Engineer: The site on this rhodanese domain-containing protein from Pradovirus is mostly helical, with aliphatic and aromatic side chains lying among charged ones. How does a 90-residue minibinder cover the nonpolar surface while accommodating the charges?

The target sequence is: MIHDNSAIHDARLSEIAAMLKEQGFKNVGIFKSGSAYYGRENPPDYDIVVRLLNCNLSNWIGLMKDLGWSDCAEDAGCIPIGGDGRTPGYGQVWCSVRKDDVNIIATTEDVWFYREQAATELVRKFASEEGEPLPKEEVIELFRLVRDGKEAG

The starting binder is: KKKVKNEEELKKLIKKILKEFLEEIKEEEEDEEDFEELKKSIKEFVEAVFKPLAKLSKYMDEEELEEYIKRFLKVVSKILRRRRRRRRRR

This is the structural model for those sequences.
């Protein structure tokens, strides 16, 4: 069954967009993603993906910590064994910070951002066609192929 | 390194790539009705991701974009065929 989480998810997106504007960010890209967007019932959080211009991800994390967000270091560009992110010092592409029920996934790279959006919309479309969220393994497969440009290993 | 100039040129590129891809799929499908269903679905998925594709066209040359679109079509086709097999299993 597909659950429509858009009322809450849109409210969270609007709050984040307003916060970014208040902090002086301009021309921010932003979209909804994650299991709430794919139709999960009672999602544990609401993923918001943002593209930041003229910003360093380390400074972004510092700013967000000052605003009360938690640094999710494992998701913030440290590649766990078997993960698909980037190792610190090898051109970190994205990071994650969390507060309450919101997870902000931030990048400074336009190509990664739009590939992430394409993968997100693809996963959402498949969930809609199937009438239920995709298995985690298929979601991972789609993101590896569409966002990262890599074959499943 | 040539980039796609505008949205109209992007649509032409997508149509070209899609036509070539669908010809390959047609040769692989034994049932014309199955092919037409798959074709319809693939087109709907391309439409669903058109906005990010249009944005990507600003940051990728035409060759990179074409390779990306071809990969997208392969992934979509693979999963659609996998789901079709699951629905037909007894």
């Amino acid at each position: 069954m597909i659950h429509d989480n858009s009322a809450i998810h849109d409210a969270r997106l609007s709050e984040i967009a307003a916060m970014l504007k208040e902090q002086g960010f301009k021309n921010v890209g932003i979209f909804k993603s994650g299991s709430a967007y794919y139709g999960r019932e009672n999602p544990p959080d609401y993923d918001i993906v943002v593209r930041l211009l003229n910003c360093n991800l380390s400074n972004w994390i510092g700013l967000m910590k000052d605003l009360g967000w938690s640094d999710c270091a494992e998701d913030a560009g440290c590649i766990p064994i078997g993960g698909d992110g980037r190792t610190p010092g090898y051109g970190q592409v994205w990071c994650s910070v969390r507060k309450d029920d919101v997870n902000i996934i931030a990048t400074t790279e336009d190509v990664w951002f739009y590939r992430e959006q394409a993968a997100t919309e693809l996963v959402r479309k498949f969930a809609s066609e199937e009438g239920e969220p995709l298995p985690k393994e298929e979601v991972i497969e789609l993101f590896r192929l569409v966002r990262d440009g890599k074959e499943a290993g | 390194k040539k980039k796609v100039k505008n949205e109209e040129e992007l649509k032409k590129l997508i149509k070209k790539i899609l036509k070539e891809f669908l010809e390959e799929i047609k040769e692989e499908e034994e049932d014309e009705e199955d092919f037409e269903e798959l074709k319809k679905s693939i087109k709907e998925f391309v439409e669903a991701v058109f906005k990010p594709l249009a944005k990507l066209s600003k940051y990728m040359d035409e060759e990179e974009l074409e390779e990306y679109i071809k990969r997208f079509l392969k992934v979509v086709s693979k999963i659609l065929r996998r789901r079709r097999r699951r629905r037909r299993r007894r």

Analyst: It presents its second and third helices to the site. Each candidate is compared with the reference, meaning the best design so far. All structures and outcomes here are model predictions, not measurements, and real binding may differ.

Engineer: What happens with Ala48→Leu in helix 2 and Tyr68→Trp in helix 3?

Analyst: The candidate is far inferior by the score. Leu48 keeps alanine's contact with the target's Lys125 and reaches Glu121. Trp68 retains tyrosine's contacts with the target's Arg115 and Val146, including a hydrogen bond to the Val146 backbone, and adds Ala118. The extra bulk may fit poorly, but neither replacement can be singled out.

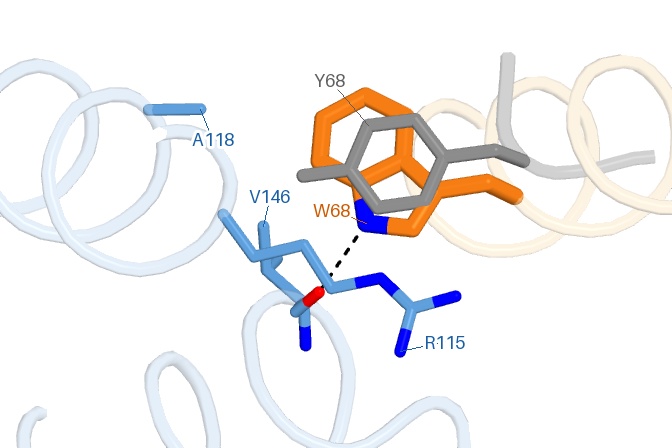
Tyr68→Trp is shown beside Arg115, Ala118 and Val146, with the old side chain gray, the new one orange and the target's residues blue. Each close-up shows one of several predicted models, with close polar atoms joined by dashes; the text goes by what most predictions agree on, which may be fewer bonds.

Engineer: And Leu80→Val, in helix 3?

Analyst: The predicted effect is neutral, so the reference stays. Both side chains touch the target's Phe126, which suggests that a shorter aliphatic group is enough here.

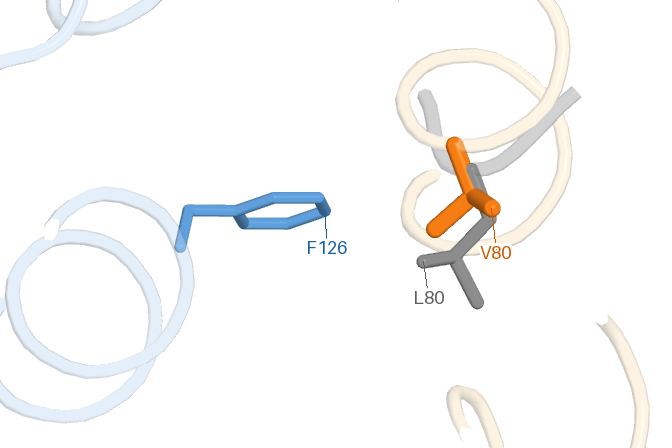
Leu80→Val is shown with the target's Phe126.

Engineer: What about Phe45→Trp with Pro52→Met, both in helix 2?

Analyst: Computed binding goes down sharply. Phe45 lies against the target's Leu122, Lys125, Phe126 and Glu129, and tryptophan loses Glu129. Met52 keeps proline's contact with the target's Ala118 but gives up Gln117. Both larger residues touch less of the target, perhaps through poorer shape matching, though their effects cannot be separated.

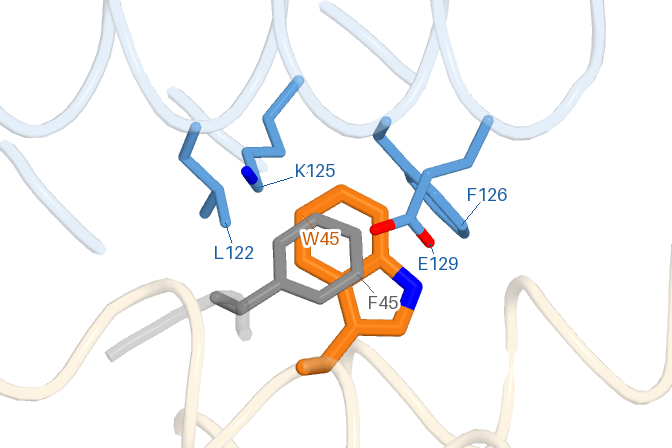
Phe45→Trp is shown with the target's Leu122, Lys125, Phe126 and Glu129.

Engineer: How does Leu56→Lys fare in helix 2?

Analyst: The predicted effect is strongly negative. Leucine nestles among the target's Val111, Tyr114 and Arg115, whereas the lysine candidate has no reliable bound arrangement. A plausible reading is that this patch needs a closely fitting nonpolar group, and a positive charge beside Arg115 suits it badly.

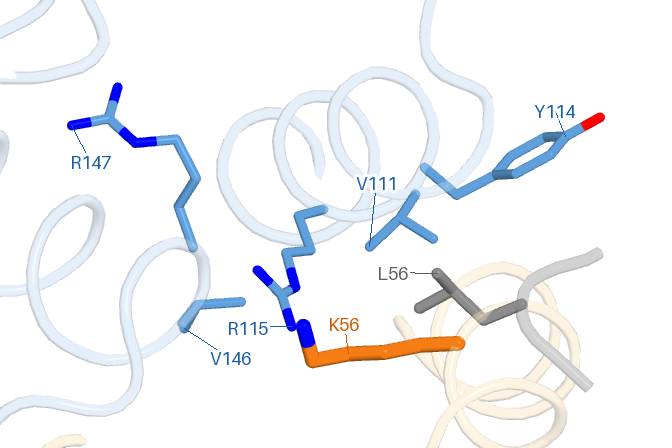
Leu56→Lys is shown with the target's Val111, Tyr114 and Arg115.

Engineer: What does Val76→Phe do in helix 3?

Analyst: It makes the design much inferior by the score. Valine touches the target's Leu122, and the ring extends to Phe126 and Leu145 as well. Other contacts come and go, with the binder's Lys78 and Arg82 losing salt bridges to the target's Glu141 and Glu138, respectively. The ring may gain its contacts by shifting the helix.

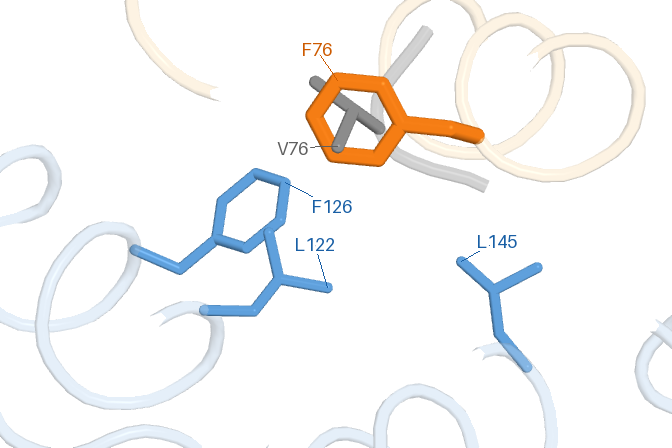
Phe at position 76, from Val76→Phe, is shown with the target's Leu122, Phe126 and Leu145.

Engineer: Suppose Leu56→Arg is combined with Leu80→Phe.

Analyst: Computed binding falls steeply. The leucines contact the target's Val111, Tyr114 and Arg115 at one end of the site and Phe126 at the other, but this candidate cannot be placed with confidence. Arginine may share lysine's problem at position 56, although Phe80 could also contribute.

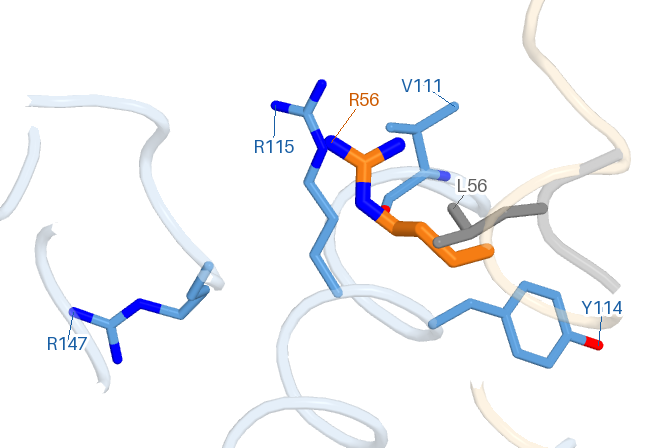
Leu56→Arg, laid onto the earlier design's pose, is shown with the target's Val111, Tyr114 and Arg115.

Engineer: And Tyr59→Ile, in helix 2?

Analyst: Computed binding goes up, and this becomes the reference. Isoleucine meets the same target residues as tyrosine: Asp110, Val111 and Tyr114. The contacts alone do not explain the gain, but a compact aliphatic group may sit more comfortably against Val111 and the Tyr114 ring.

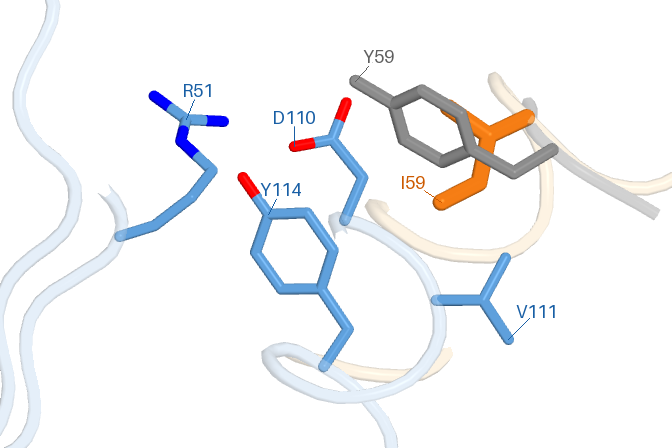
Tyr59→Ile is shown with the target's Asp110, Val111 and Tyr114.

Engineer: What comes of Lys55→Val, also in helix 2, with Ile59→Lys?

Analyst: The predicted effect is negative by a wide margin. Val55 touches the target's Tyr114, as lysine does. Lys59 forms a salt bridge with the target's Asp110 but loses isoleucine's contact with Val111. An exposed ion pair may be poor compensation for nonpolar contact, though Val55 may share the responsibility.

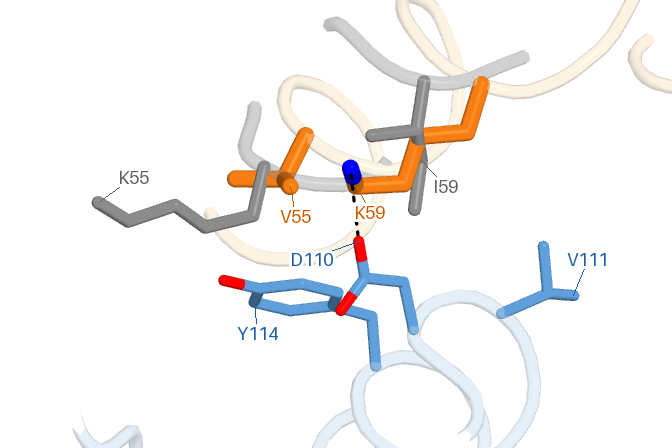
Ile59→Lys and Lys55→Val are shown with the target's Asp110, Val111 and Tyr114.

Engineer: How about Pro52→Val?

Analyst: It is about level by the score and is not carried forward. Valine keeps proline's contacts with the target's Gln117 and Ala118 and adds Tyr114. Meanwhile, the binder's Val49 leaves Ala118 and its Leu56 leaves the target's Arg115, so gains and losses may cancel.

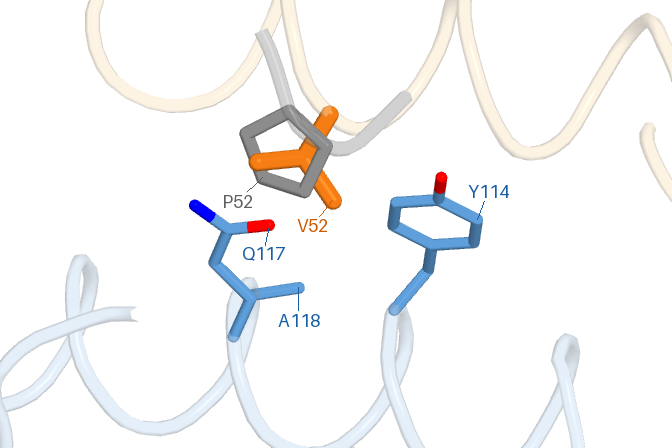
Pro52→Val is shown with the target's Tyr114, Gln117 and Ala118.

Engineer: And Pro52→Asp together with Arg83→Lys in helix 3?

Analyst: Computed binding drops a long way. Asp52 still meets the target's Gln117 and Ala118. Lys83 keeps arginine's salt bridge with the target's Glu130, adds one with Glu138 and touches Phe126. Those contacts show no obvious loss. The cost of stripping water from a carboxylate beside Ala118 is a possible cause, but the pairing leaves that open.

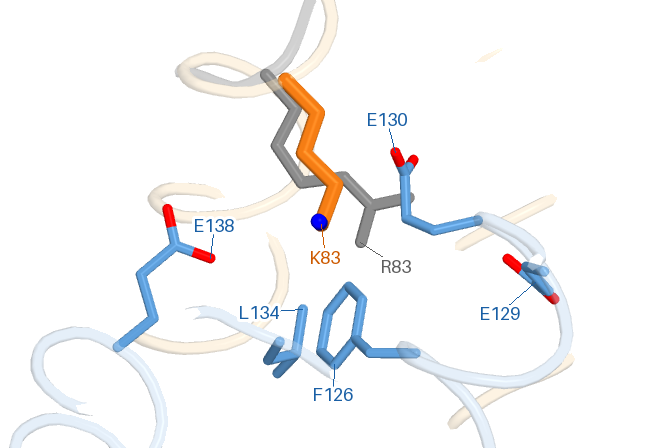
Arg83→Lys is shown with the target's Phe126, Glu130 and Glu138.

Engineer: What follows from Leu56→Val with Arg82→Gln in helix 3?

Analyst: The candidate is greatly inferior by the score. Val56 retains the target's Tyr114 but no longer reaches Val111 or Arg115. Neutral Gln82 gives up arginine's salt bridge with the target's Glu141 and only grazes Glu138. Either loss could matter.

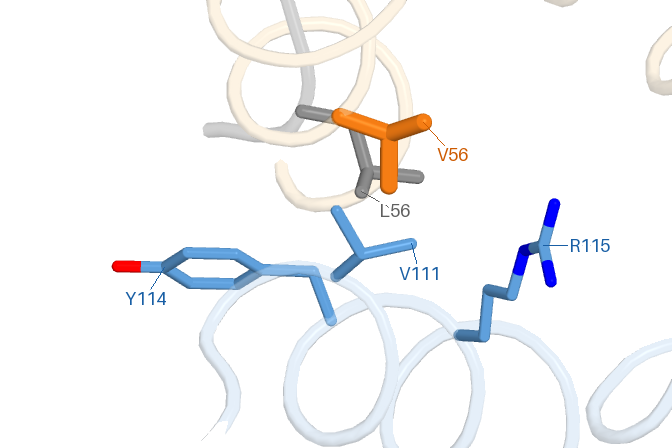
Leu56→Val is shown with the target's Val111, Tyr114 and Arg115.

Engineer: And if Leu56→Val is paired with Val75→Thr in helix 3?

Analyst: The predicted effect is strongly negative. Again, Val56 reaches only the target's Tyr114. Thr75 keeps valine's contact with the target's Leu145 and adds Leu142, bringing a hydroxyl into nonpolar surroundings. The shared Val56 suggests that valine is too short there, although it never appears alone.

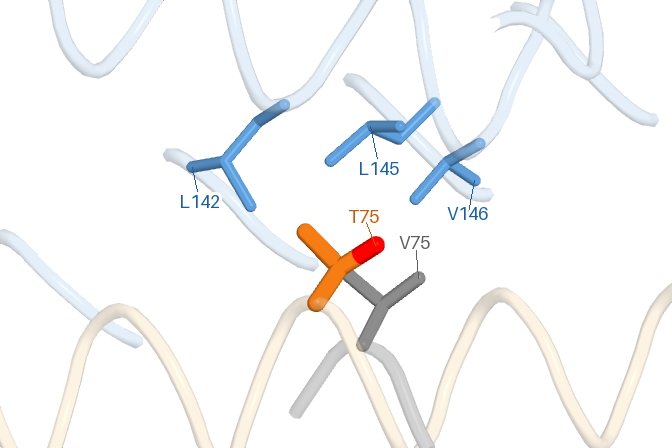
Val75→Thr is shown with the target's Leu142, Leu145 and Val146.

Engineer: What about Ala48→Val with Lys55→Gln?

Analyst: This candidate is superior by the score, and both replacements join Ile59 in the reference. The target partners are unchanged: Lys125 for position 48 and Tyr114 for position 55. Valine may cover more of the lysine's hydrocarbon stem, while glutamine removes a charge beside the aromatic ring. Both are inferences, and the credit belongs to the pair.

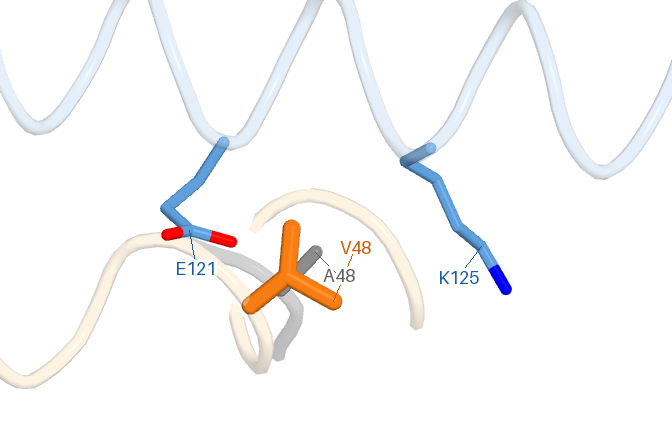
Ala48→Val is shown with the target's Glu121 and Lys125.

Engineer: How does Leu56→Tyr compare?

Analyst: Computed binding goes down substantially. Tyrosine keeps leucine's contacts with the target's Val111, Tyr114 and Arg115, and even hydrogen-bonds to Arg115. However, the binder's Pro52 loses the contact it has with Tyr114 in this reference. The ring may be too large to fit without disturbing its neighbours.

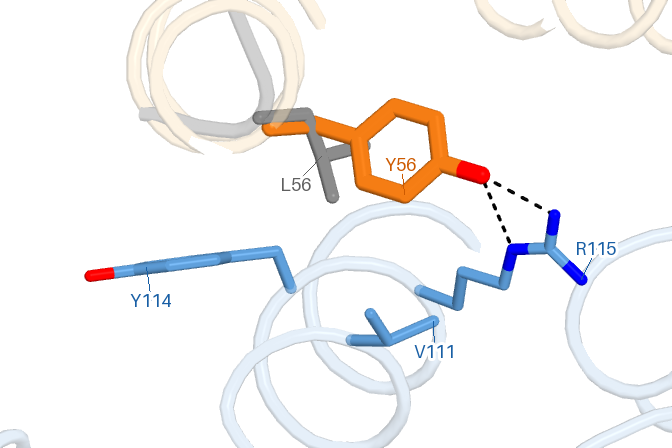
Leu56→Tyr is shown with the target's Val111, Tyr114 and Arg115.

Engineer: And Val49→Met, in helix 2?

Analyst: The result is far inferior by the score. Methionine touches the target's Ala118 just as valine does, but the binder's Pro52 loses the target's Tyr114 and Gln117, while its Val48 picks up Glu121. The longer side chain probably nudges the helix out of position.

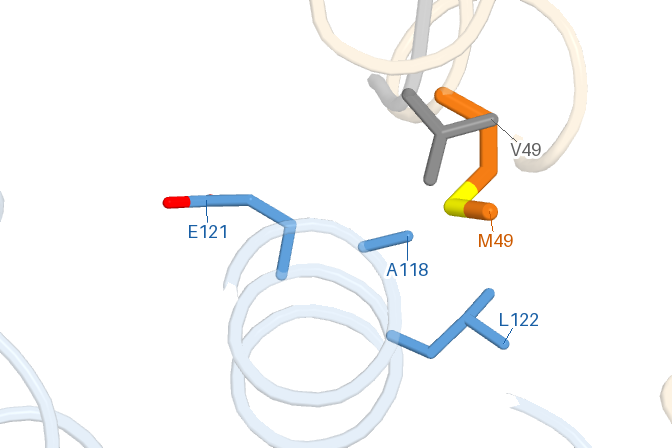
Val49→Met is shown with the target's Ala118, Glu121 and Leu122.

Engineer: What if Leu56→Tyr comes with Ile79→Val in helix 3?

Analyst: The predicted effect is negative. Tyr56 again hydrogen-bonds to the target's Arg115, and the binder's Pro52 again loses Tyr114. Val79 keeps isoleucine's contact with the target's Phe126 but loses Leu142. The decline is smaller than with Tyr56 alone, which the contacts do not explain.

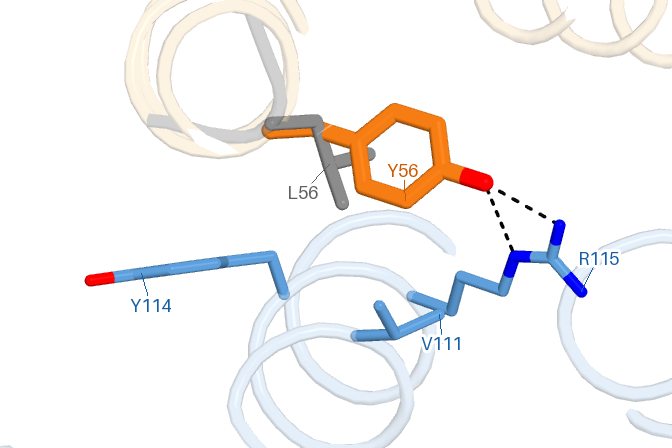
Leu56→Tyr is shown with the target's Val111, Tyr114 and Arg115.

Engineer: And Arg71→Asn, in helix 3?

Analyst: Computed binding is essentially unchanged, so the reference stands. Asparagine preserves the hydrogen bond to the backbone of the target's Leu145. It removes a positive charge near the target's Arg115 but loses contact with Gly149, and these changes may offset each other.

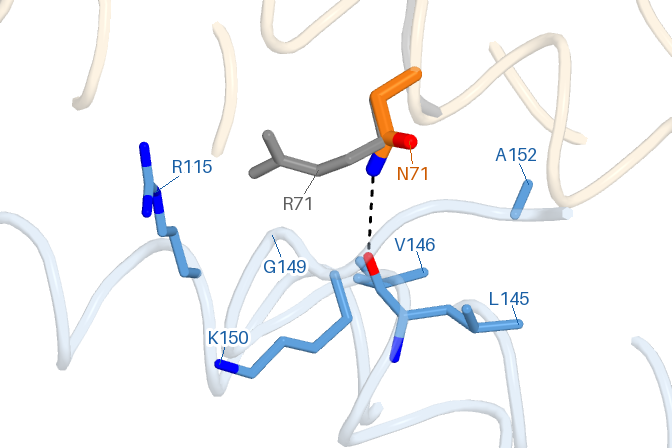
Arg71→Asn is shown with the target's Arg115, Leu145 and Gly149.

Engineer: Which design is best overall?

Analyst: The one carrying Ala48→Val, Lys55→Gln and Tyr59→Ile. It is far superior to the start by the score, and its interface is predicted with confidence.

Its sequence is: KKKVKNEEELKKLIKKILKEFLEEIKEEEEDEEDFEELKKSIKEFVEVVFKPLAQLSKIMDEEELEEYIKRFLKVVSKILRRRRRRRRRR

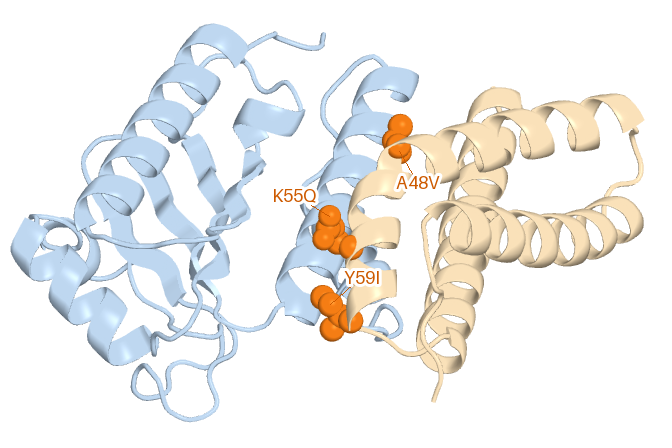
The whole final complex is shown with the target pale blue, the binder pale orange and the side chains that differ from the start as orange spheres.

Engineer: What does this target want from a binder?

Analyst: The predictions favor closely sized nonpolar side chains. On binder helix 2, that means Leu56 and Ile59 against the target's Val111 and Tyr114, Val49 and proline or valine at 52 against Ala118, and Phe45 against Leu122 and Phe126. Val48 and neutral Gln55 are favored as a pair.

On helix 3, the best design uses Phe72, Val75, Ile79 and Leu80 to cover the target's Leu122, Phe126, Leu142 and Leu145, with valine also tolerated at 80. The binder's Tyr68 and Arg71 hydrogen-bond to the target backbone, and asparagine serves about equally at 71. Its Arg82, Arg83 and Arg86 complement the target's acidic patch of Glu130, Glu138 and Glu141, though their individual worth is not isolated.

The predictions argue against positive charge or an aromatic ring at binder position 56, probably against shortening it too, and against methionine at 49 or phenylalanine at 76. They favor preserving the fit of both helices over adding a contact, hydrogen bond or salt bridge at that fit's expense.